Reshaping a nanobody against a Burkholderiales copper chaperone

The surface this nanobody covered in the models ran from a helix of its target, a copper chaperone from Burkholderiales, across to the neighboring beta strands. All structures and effects on binding here came from computer prediction, and none from the bench.

Target sequence: MNTEHTFQVPDLSCGHCVASVTKALAPLGAQVQADPTTKQVRVSAPESVGRDRLVQALQAAGYPPAEG

Starting nanobody: QVQLVESGGGLVQAGGSLRLSCAVSGRISSDDFMGWFRQAPGKEREFVATIDVSDGSTLYADSVKGRFTISRDTAKNMVFLQMNSLKIEDTALYYCAVIRVEEDSLGYWPTGYTYWGQGTQVTVSS

This is the structural model for those sequences.
Amino acid sequence: MNTEHTFQVPDLSCGHCVASVTKALAPLGAQVQADPTTKQVRVSAPESVGRDRLVQALQAAGYPPAEG
Amino acid sequence: QVQLVESGGGLVQAGGSLRLSCAVSGRISSDDFMGWFRQAPGKEREFVATIDVSDGSTLYADSVKGRFTISRDTAKNMVFLQMNSLKIEDTALYYCAVIRVEEDSLGYWPTGYTYWGQGTQVTVSS
Repeated sequence: MNTEHTFQVPDLSCGHCVASVTKALAPLGAQVQADPTTKQVRVSAPESVGRDRLVQALQAAGYPPAEG
Repeated sequence: QVQLVESGGGLVQAGGSLRLSCAVSGRISSDDFMGWFRQAPGKEREFVATIDVSDGSTLYADSVKGRFTISRDTAKNMVFLQMNSLKIEDTALYYCAVIRVEEDSLGYWPTGYTYWGQGTQVTVSS
């Protein structure tokens, strides 16, 4: 079962950045949709993968999500 | 469409070496990442190594740095993983992967896809 998470990722600037985020989240079984213009990132991941784990992976990859 | 065929897995003694190969069919974009991931029994899949097709730069998991080398043969559209100084903890099913950004049928948002091979087993014995 997959759960969808939405993040704002201010450092996302281009289409290659979407590939980089996808690479960072691939080990978690996640699929990524991102709009480089709005910096919004939608992540579909297995429900066993919590939001905190996704945040850690994004931070480690250099794409820290903005905290509202 | 991308198809991935892995080979080169097997049984090897600790301290030994193996070279994994991945034949990639279909078009490779300059924005792609190509690489290797692995999954040990009872563990989640983990990153091993990637090549950024745009500039040839490589990235390795800390657990394999200095022991594993990823490379490409651009003419044959192949990706390799040279594994040296193998340890028992390297035992896993190794997956070749291509990471690509495409527009999907659900929207105008670019979508990152990971295309996986079926995996090749590497078993390291003491």

Residues are numbered sequentially along each chain, not by an antibody scheme. The nanobody's CDR1 and CDR2 loops faced the target helix around His16 and Lys23, its framework met target Ala26, Pro27 and Arg53, and CDR3 stretched from the helix to the strands. Every swap below was in the nanobody and was made on the best design so far, initially the starting sequence.

The first mutant was Thr50Ile/Trp109Phe/Pro110Arg. Thr50 in CDR2 had rested on target Lys23. In CDR3, Trp109 had covered target Gln33, Ala34, Asp35, Gln40 and Arg42, while Pro110 met target Pro36 and made a backbone hydrogen bond to Ala34. The mutant scored below the start and could not be placed reliably on the target. Phenylalanine may have been too small for the tryptophan's broad patch.

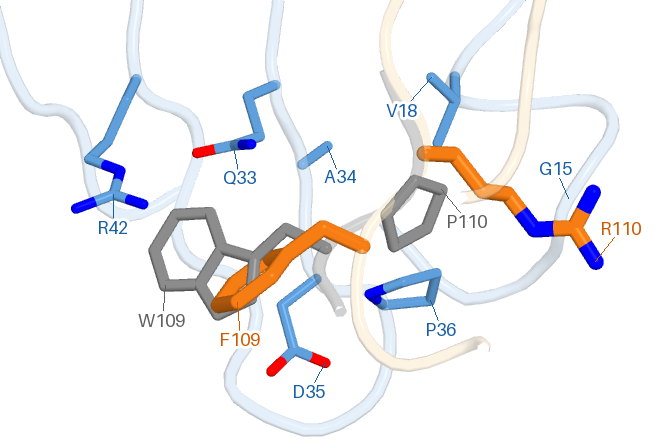
Pro110Arg and Trp109Phe near target Gln33, Ala34, Pro36 and Arg42, with old side chains gray, new ones orange and target residues blue. Here and below, any dashes link polar atoms that lie close in one sampled model; the text follows the consensus of the predictions, so the two can differ.

Thr50Asn/Leu59Tyr/Pro110Asp revisited two of those positions and added Leu59, a CDR2 residue that grazed target Lys23. It underperformed in silico, with its placement uncertain. A negative charge at 110, close to target Asp35, was one possible cause.

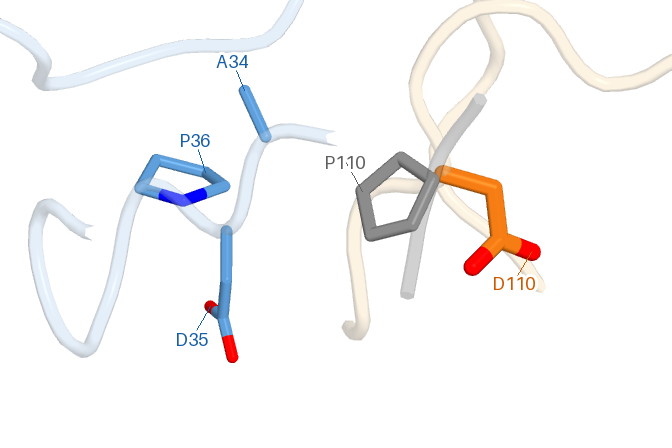
Pro110Asp beside target Ala34, Asp35 and Pro36.

Asp31Thr/Trp109Glu/Gly112Phe changed Asp31 of CDR1, which brushed target His16 and Ala19, along with the broadly packed Trp109 and Gly112, whose backbone bonded to target Val32. This was computed to be unfavorable and gave no dependable complex. Backbone pairing brings chains close, so there may have been no room for a ring at 112.

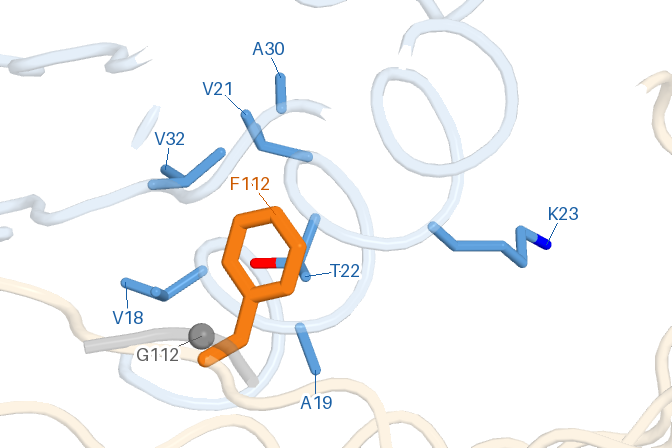
Gly112Phe, overlaid on the earlier pose, near target Thr22 and Val32.

Asp31His/Val101Tyr/Trp109Glu altered the same Asp31 and Trp109, plus Val101, which sat in CDR3 against target Val18 and Ala19. The set was predicted to be harmful, and no clear binding mode emerged. Tyrosine might have crowded the helix, while glutamate offered little of tryptophan's flat surface.

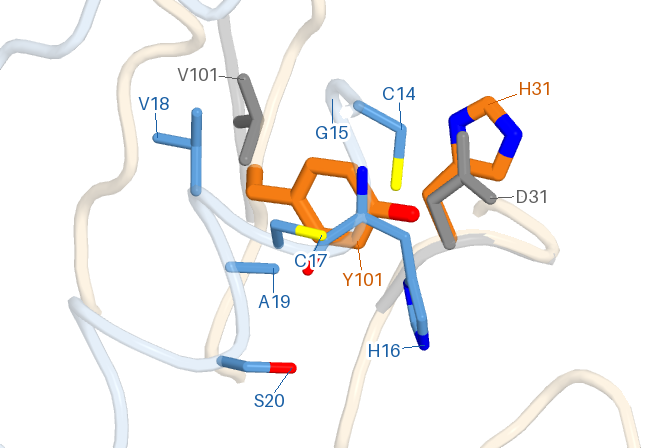
Val101Tyr and Asp31His, overlaid on the earlier pose, near target His16, Val18 and Ala19.

In Asp31Asn/Val101Ile/Pro110Tyr, two residues facing target Ala19 changed, as did the proline beside target Ala34 and Pro36. The mutant scored below the start, without a trustworthy pose. Extra bulk at either CDR3 position could have been responsible.

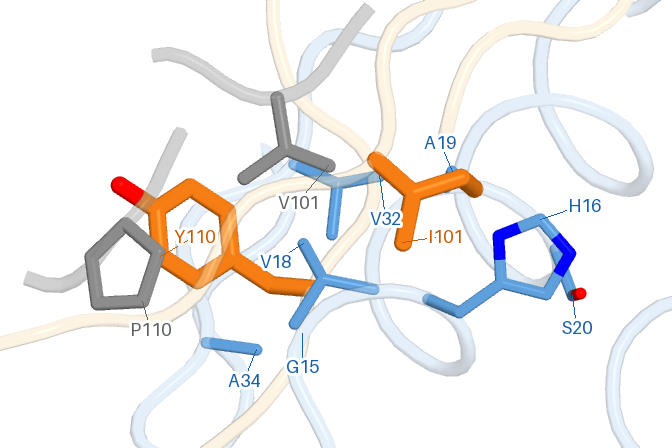
Pro110Tyr and Val101Ile, overlaid on the earlier pose, near target Val18, Ala19 and Ala34.

Asp31Asn/Asp52Tyr/Tyr113Trp combined the same CDR1 swap with changes to Asp52 in CDR2, hydrogen-bonded to target His16, and Tyr113 in CDR3, which skimmed target Thr22 and Gln31. These were predicted to destabilize the complex, whose geometry became doubtful. Losing the acidic partner for the histidine was a plausible contributor.

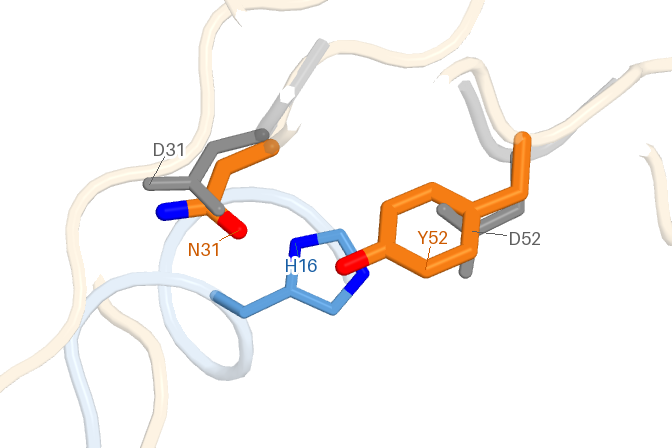
Asp52Tyr and Asp31Asn, overlaid on the earlier pose, by target His16.

Ile99Lys/Tyr108Ala/Trp109Val stayed within CDR3. Ile99 had leaned on target Thr22 and Lys23, Tyr108 had just reached target Asp35, and Trp109 had spanned the strands. The mutant underperformed in silico and found no convincing position. It both shrank the large ring and put a positive charge near target Lys23, and either might have hurt.

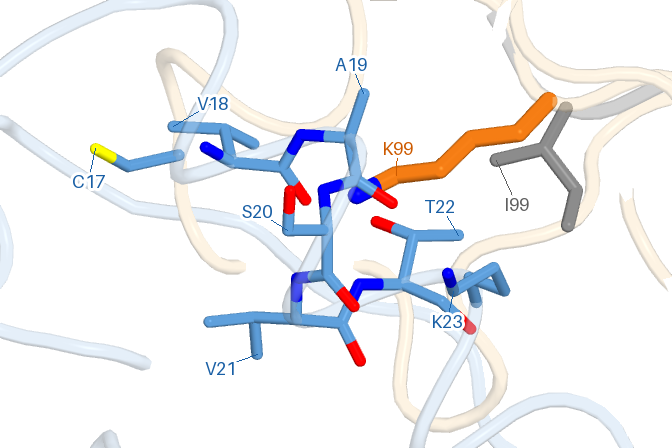
Ile99Lys, overlaid on the earlier pose, near target Ala19, Thr22 and Lys23.

Phe33Asp/Val101Thr/Thr111Ser replaced the CDR1 ring lying along target His16, Ala19, Ser20 and Lys23, the valine on target Val18, and CDR3's Thr111, which touched target Gln31 and hydrogen-bonded to Gln33. The result was computed to be unfavorable, with the pose unresolved. All three swaps removed nonpolar surface, which probably weakened the packing.

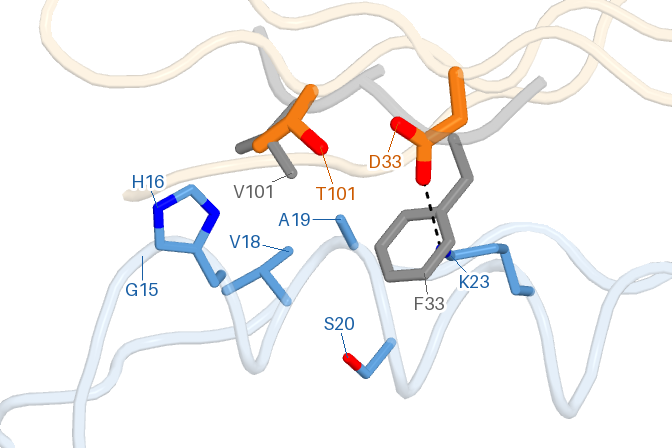
Phe33Asp and Val101Thr near target His16, Val18, Ala19 and Lys23.

Asp31Asn/Phe33Tyr/Thr114Glu changed both CDR1 residues facing target His16 and Ala19, plus Thr114, a CDR3 residue in light contact with target Thr22 and Ala26. It scored below the start. With no reliable structure, it was unclear whether the added hydroxyl or the altered charges mattered.

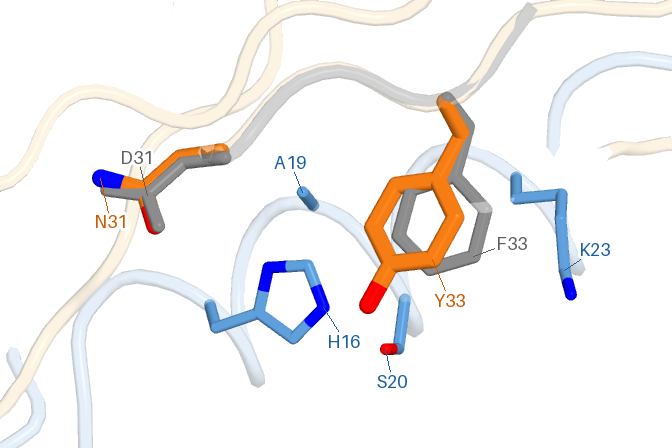
Phe33Tyr and Asp31Asn, overlaid on the earlier pose, along target His16, Ala19, Ser20 and Lys23.

Asp52Pro/Thr111Ala/Thr114Glu changed the residues hydrogen-bonded to target His16 and Gln33, along with the threonine near target Ala26. The combination was predicted to be harmful and left the docking uncertain. Neither new side chain at 52 or 111 could hydrogen-bond, and proline may also have distorted CDR2.

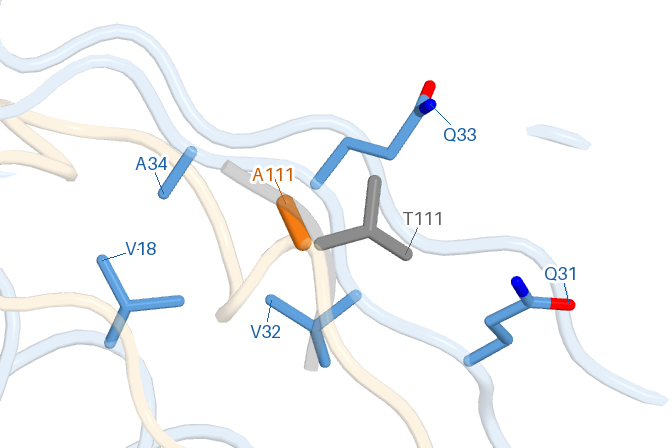
Thr111Ala, overlaid on the earlier pose, by target Gln31, Val32 and Gln33.

Asp31Asn/Asp52Glu/Thr111Trp altered both aspartates near target His16 and the threonine on target Gln31 and Gln33. It underperformed in silico and lacked a credible pose. Glutamate preserved the charge at 52, so the bulky tryptophan seemed a likelier problem, though it was never tested alone.

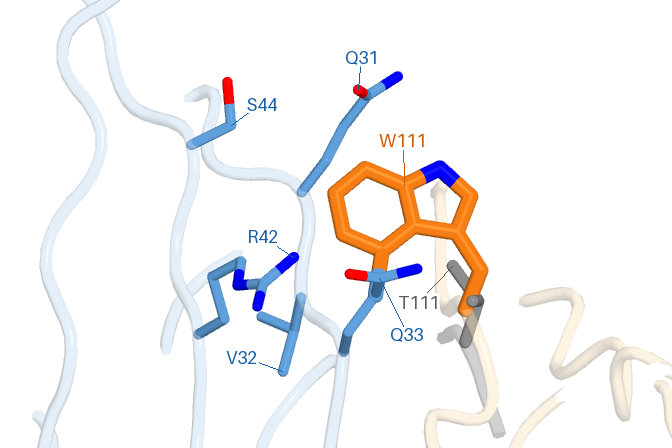
Thr111Trp near target Gln31, Gln33 and Arg42.

Phe33Trp/Leu59Met/Pro110Arg changed the ring on the target helix, the leucine grazing target Lys23 and the proline by target Ala34 and Pro36. It scored far above the start and became the best design so far. Trp33 covered the same helix residues, and Met59 remained peripheral. Arg110 kept the backbone bond and the Pro36 contact while also reaching target Val18, and framework Phe47 now met target Lys23. A wider ring and a longer side chain at 110 may have filled the interface better, although Arg110 had also been in the first mutant and evidently did not guarantee a gain.

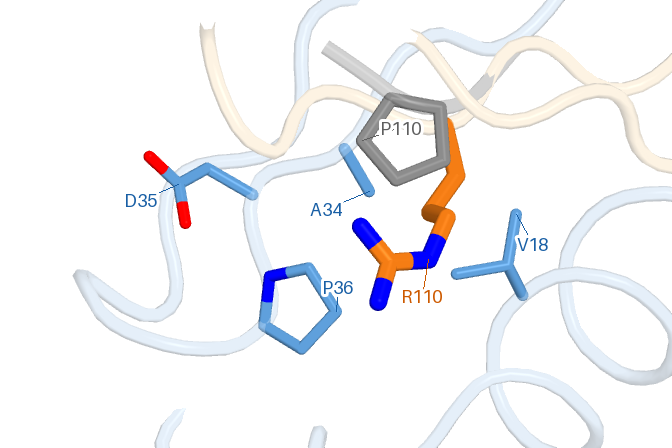
Pro110Arg among target Val18, Ala34, Asp35 and Pro36.

Gly107Ser/Tyr108Lys/Thr111Val was built on that design. In CDR3, Gly107 had made no lasting contact, Tyr108 had brushed target Ala34, Asp35 and Pro36, and Thr111 still met target Gln31 and hydrogen-bonded to Gln33. The mutant outperformed its parent in silico and was carried forward. Ser107 and Lys108 made no persistent contact, and Val111 packed against Gln33 without the hydrogen bond. The contacts did not explain the gain, though valine's preference for extended backbone may have helped.

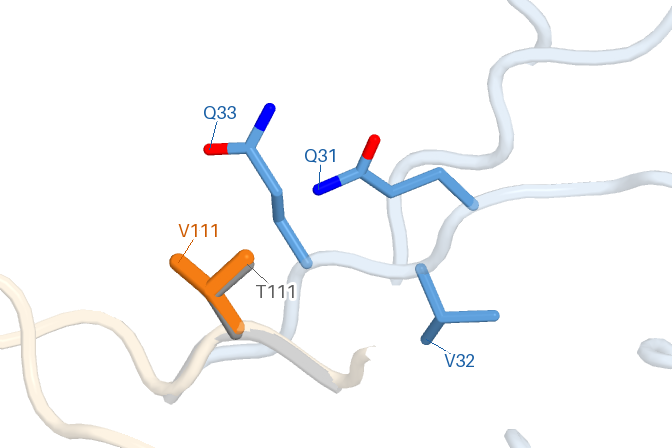
Thr111Val beside target Gln31, Val32 and Gln33.

Trp33Phe/Met59Leu/Val111Thr restored three starting residues, at positions touching the target helix, the fringe of target Lys23, and target Gln33. It scored far below the best design so far and lost its well-defined pose. Since Ser107, Lys108 and Arg110 remained, at least one of Trp33, Met59 and Val111 apparently mattered greatly. Trp33, with the broadest contact, was the natural candidate.

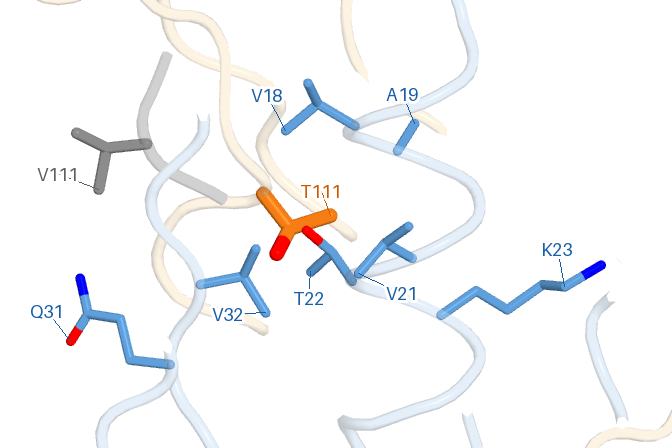
Val111Thr, overlaid on the earlier pose, near target Thr22, Gln31 and Val32.

Asp52Phe/Ser54Lys/Val101Thr changed Asp52, by now only grazing target His16, its CDR2 neighbor Ser54, which had no regular contact, and the valine on target Val18 and Ala19. These swaps were predicted to destabilize the complex severely, and no firm pose remained. Threonine has valine's shape, but its hydroxyl may have suited that nonpolar spot poorly, and the acid near His16 was gone too.

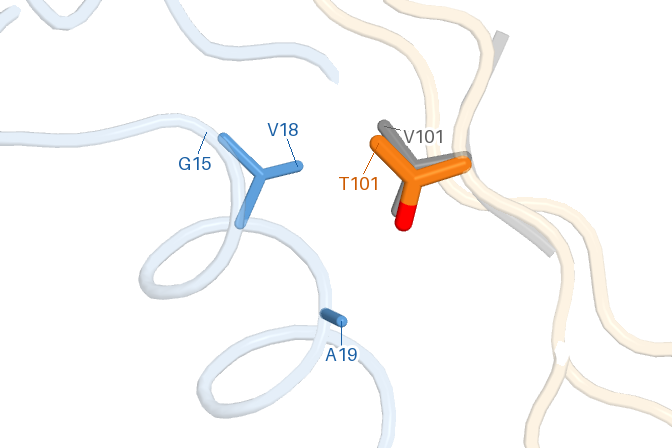
Val101Thr against target Gly15, Val18 and Ala19.

Val101Ile/Trp109Arg/Tyr113His altered the same valine, the tryptophan across the strands, and the tyrosine skimming target Thr22 and Gln31. The mutant underperformed by a wide margin in silico and could not be docked with confidence. Arginine at 109 gave up the aromatic surface and may also have repelled target Arg42.

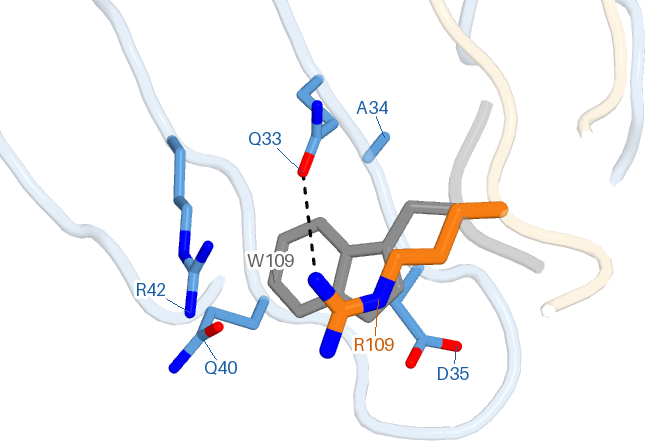
Trp109Arg near target Gln33, Asp35, Gln40 and Arg42.

Asp52Glu/Arg110Leu/Tyr113Arg changed the aspartate at the edge of target His16, the arginine on target Val18 and Pro36, and the same lightly engaged tyrosine. The set was predicted to be helpful and became the best design so far. Glu52 hydrogen-bonded to His16, presumably thanks to its longer reach. Leu110 kept arginine's contacts and the backbone bond to target Ala34, suggesting that this site needed nonpolar packing more than charge. Arg113 only brushed target Thr22, and framework Phe37 regained contact with target Ala26.

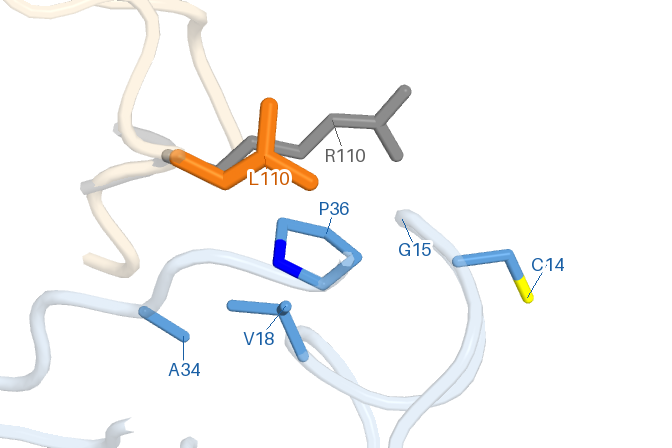
Arg110Leu among target Val18, Ala34 and Pro36.

Trp33Ile/Thr50Phe/Val101Leu changed three residues on the target helix: the ring spanning His16 to Lys23, the threonine on Lys23, and the valine on Val18 and Ala19. It was computed to be strongly unfavorable. Ile33 retained only target Lys23, Phe50 sat on target Ala26 and Pro27, and Leu101 added target Gly15. Nanobody Glu52 formed a salt bridge with target Lys23 and Phe47 reached target Pro27, but Phe37 lost target Ala26 and Pro27, and Glu44 lost target Leu28. The nanobody appeared to have shifted, with new contacts failing to make up for the old.

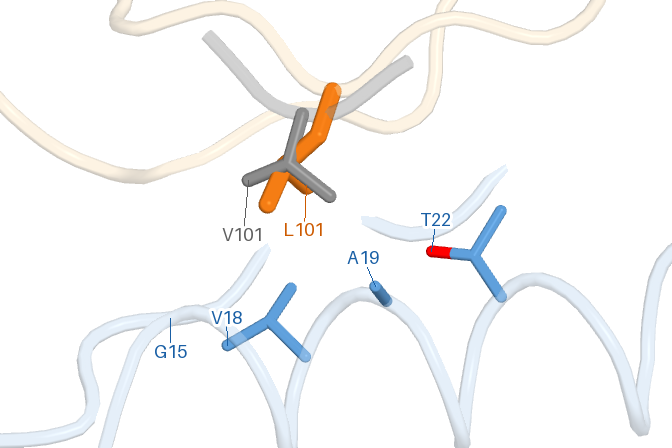
Val101Leu near target Gly15, Val18, Ala19 and Thr22.

The best design overall therefore carried Phe33Trp/Asp52Glu/Leu59Met/Gly107Ser/Tyr108Lys/Pro110Leu/Thr111Val/Tyr113Arg. It scored far above the start, with a confidently predicted interface.

Final nanobody: QVQLVESGGGLVQAGGSLRLSCAVSGRISSDDWMGWFRQAPGKEREFVATIEVSDGSTMYADSVKGRFTISRDTAKNMVFLQMNSLKIEDTALYYCAVIRVEEDSLSKWLVGRTYWGQGTQVTVSS

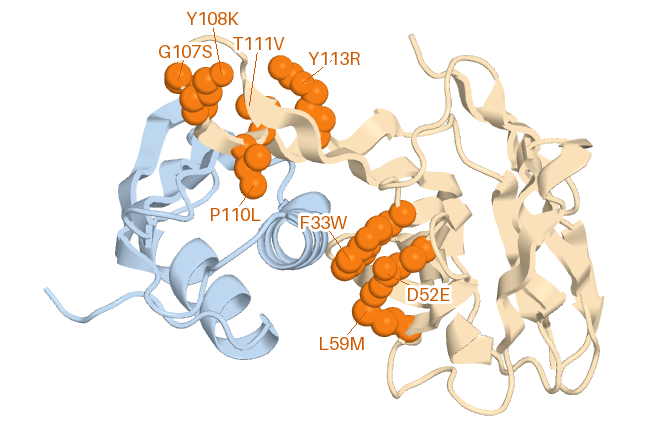
The final complex, with the target pale blue, the nanobody pale orange and side chains that differ from the start as orange spheres.

Because swaps always came in threes, the lessons for single positions were inferences. Along the target helix, the predictions favored a broad tryptophan at nanobody position 33, a glutamate at 52 reaching target His16, and compact Thr50, Ile99 and Val101. Framework Phe37, Phe47 and Trp116 covered the helix from Lys23 to Pro27, while Glu44 paired with target Arg53. On the strands, the predictions favored Trp109, a leucine at 110 bridging target Val18 and Pro36, valine at 111 and glycine at 112, with backbone bonds to target Ala34 and Val32.

Every mutant that replaced Trp109, Val101 or Thr50 scored lower, as did those with a small residue at 33 or a ring at 52, 111 or 112. The models favored avoiding those changes and keeping a close, largely nonpolar fit over the helix, with CDR3 paired to the target strand.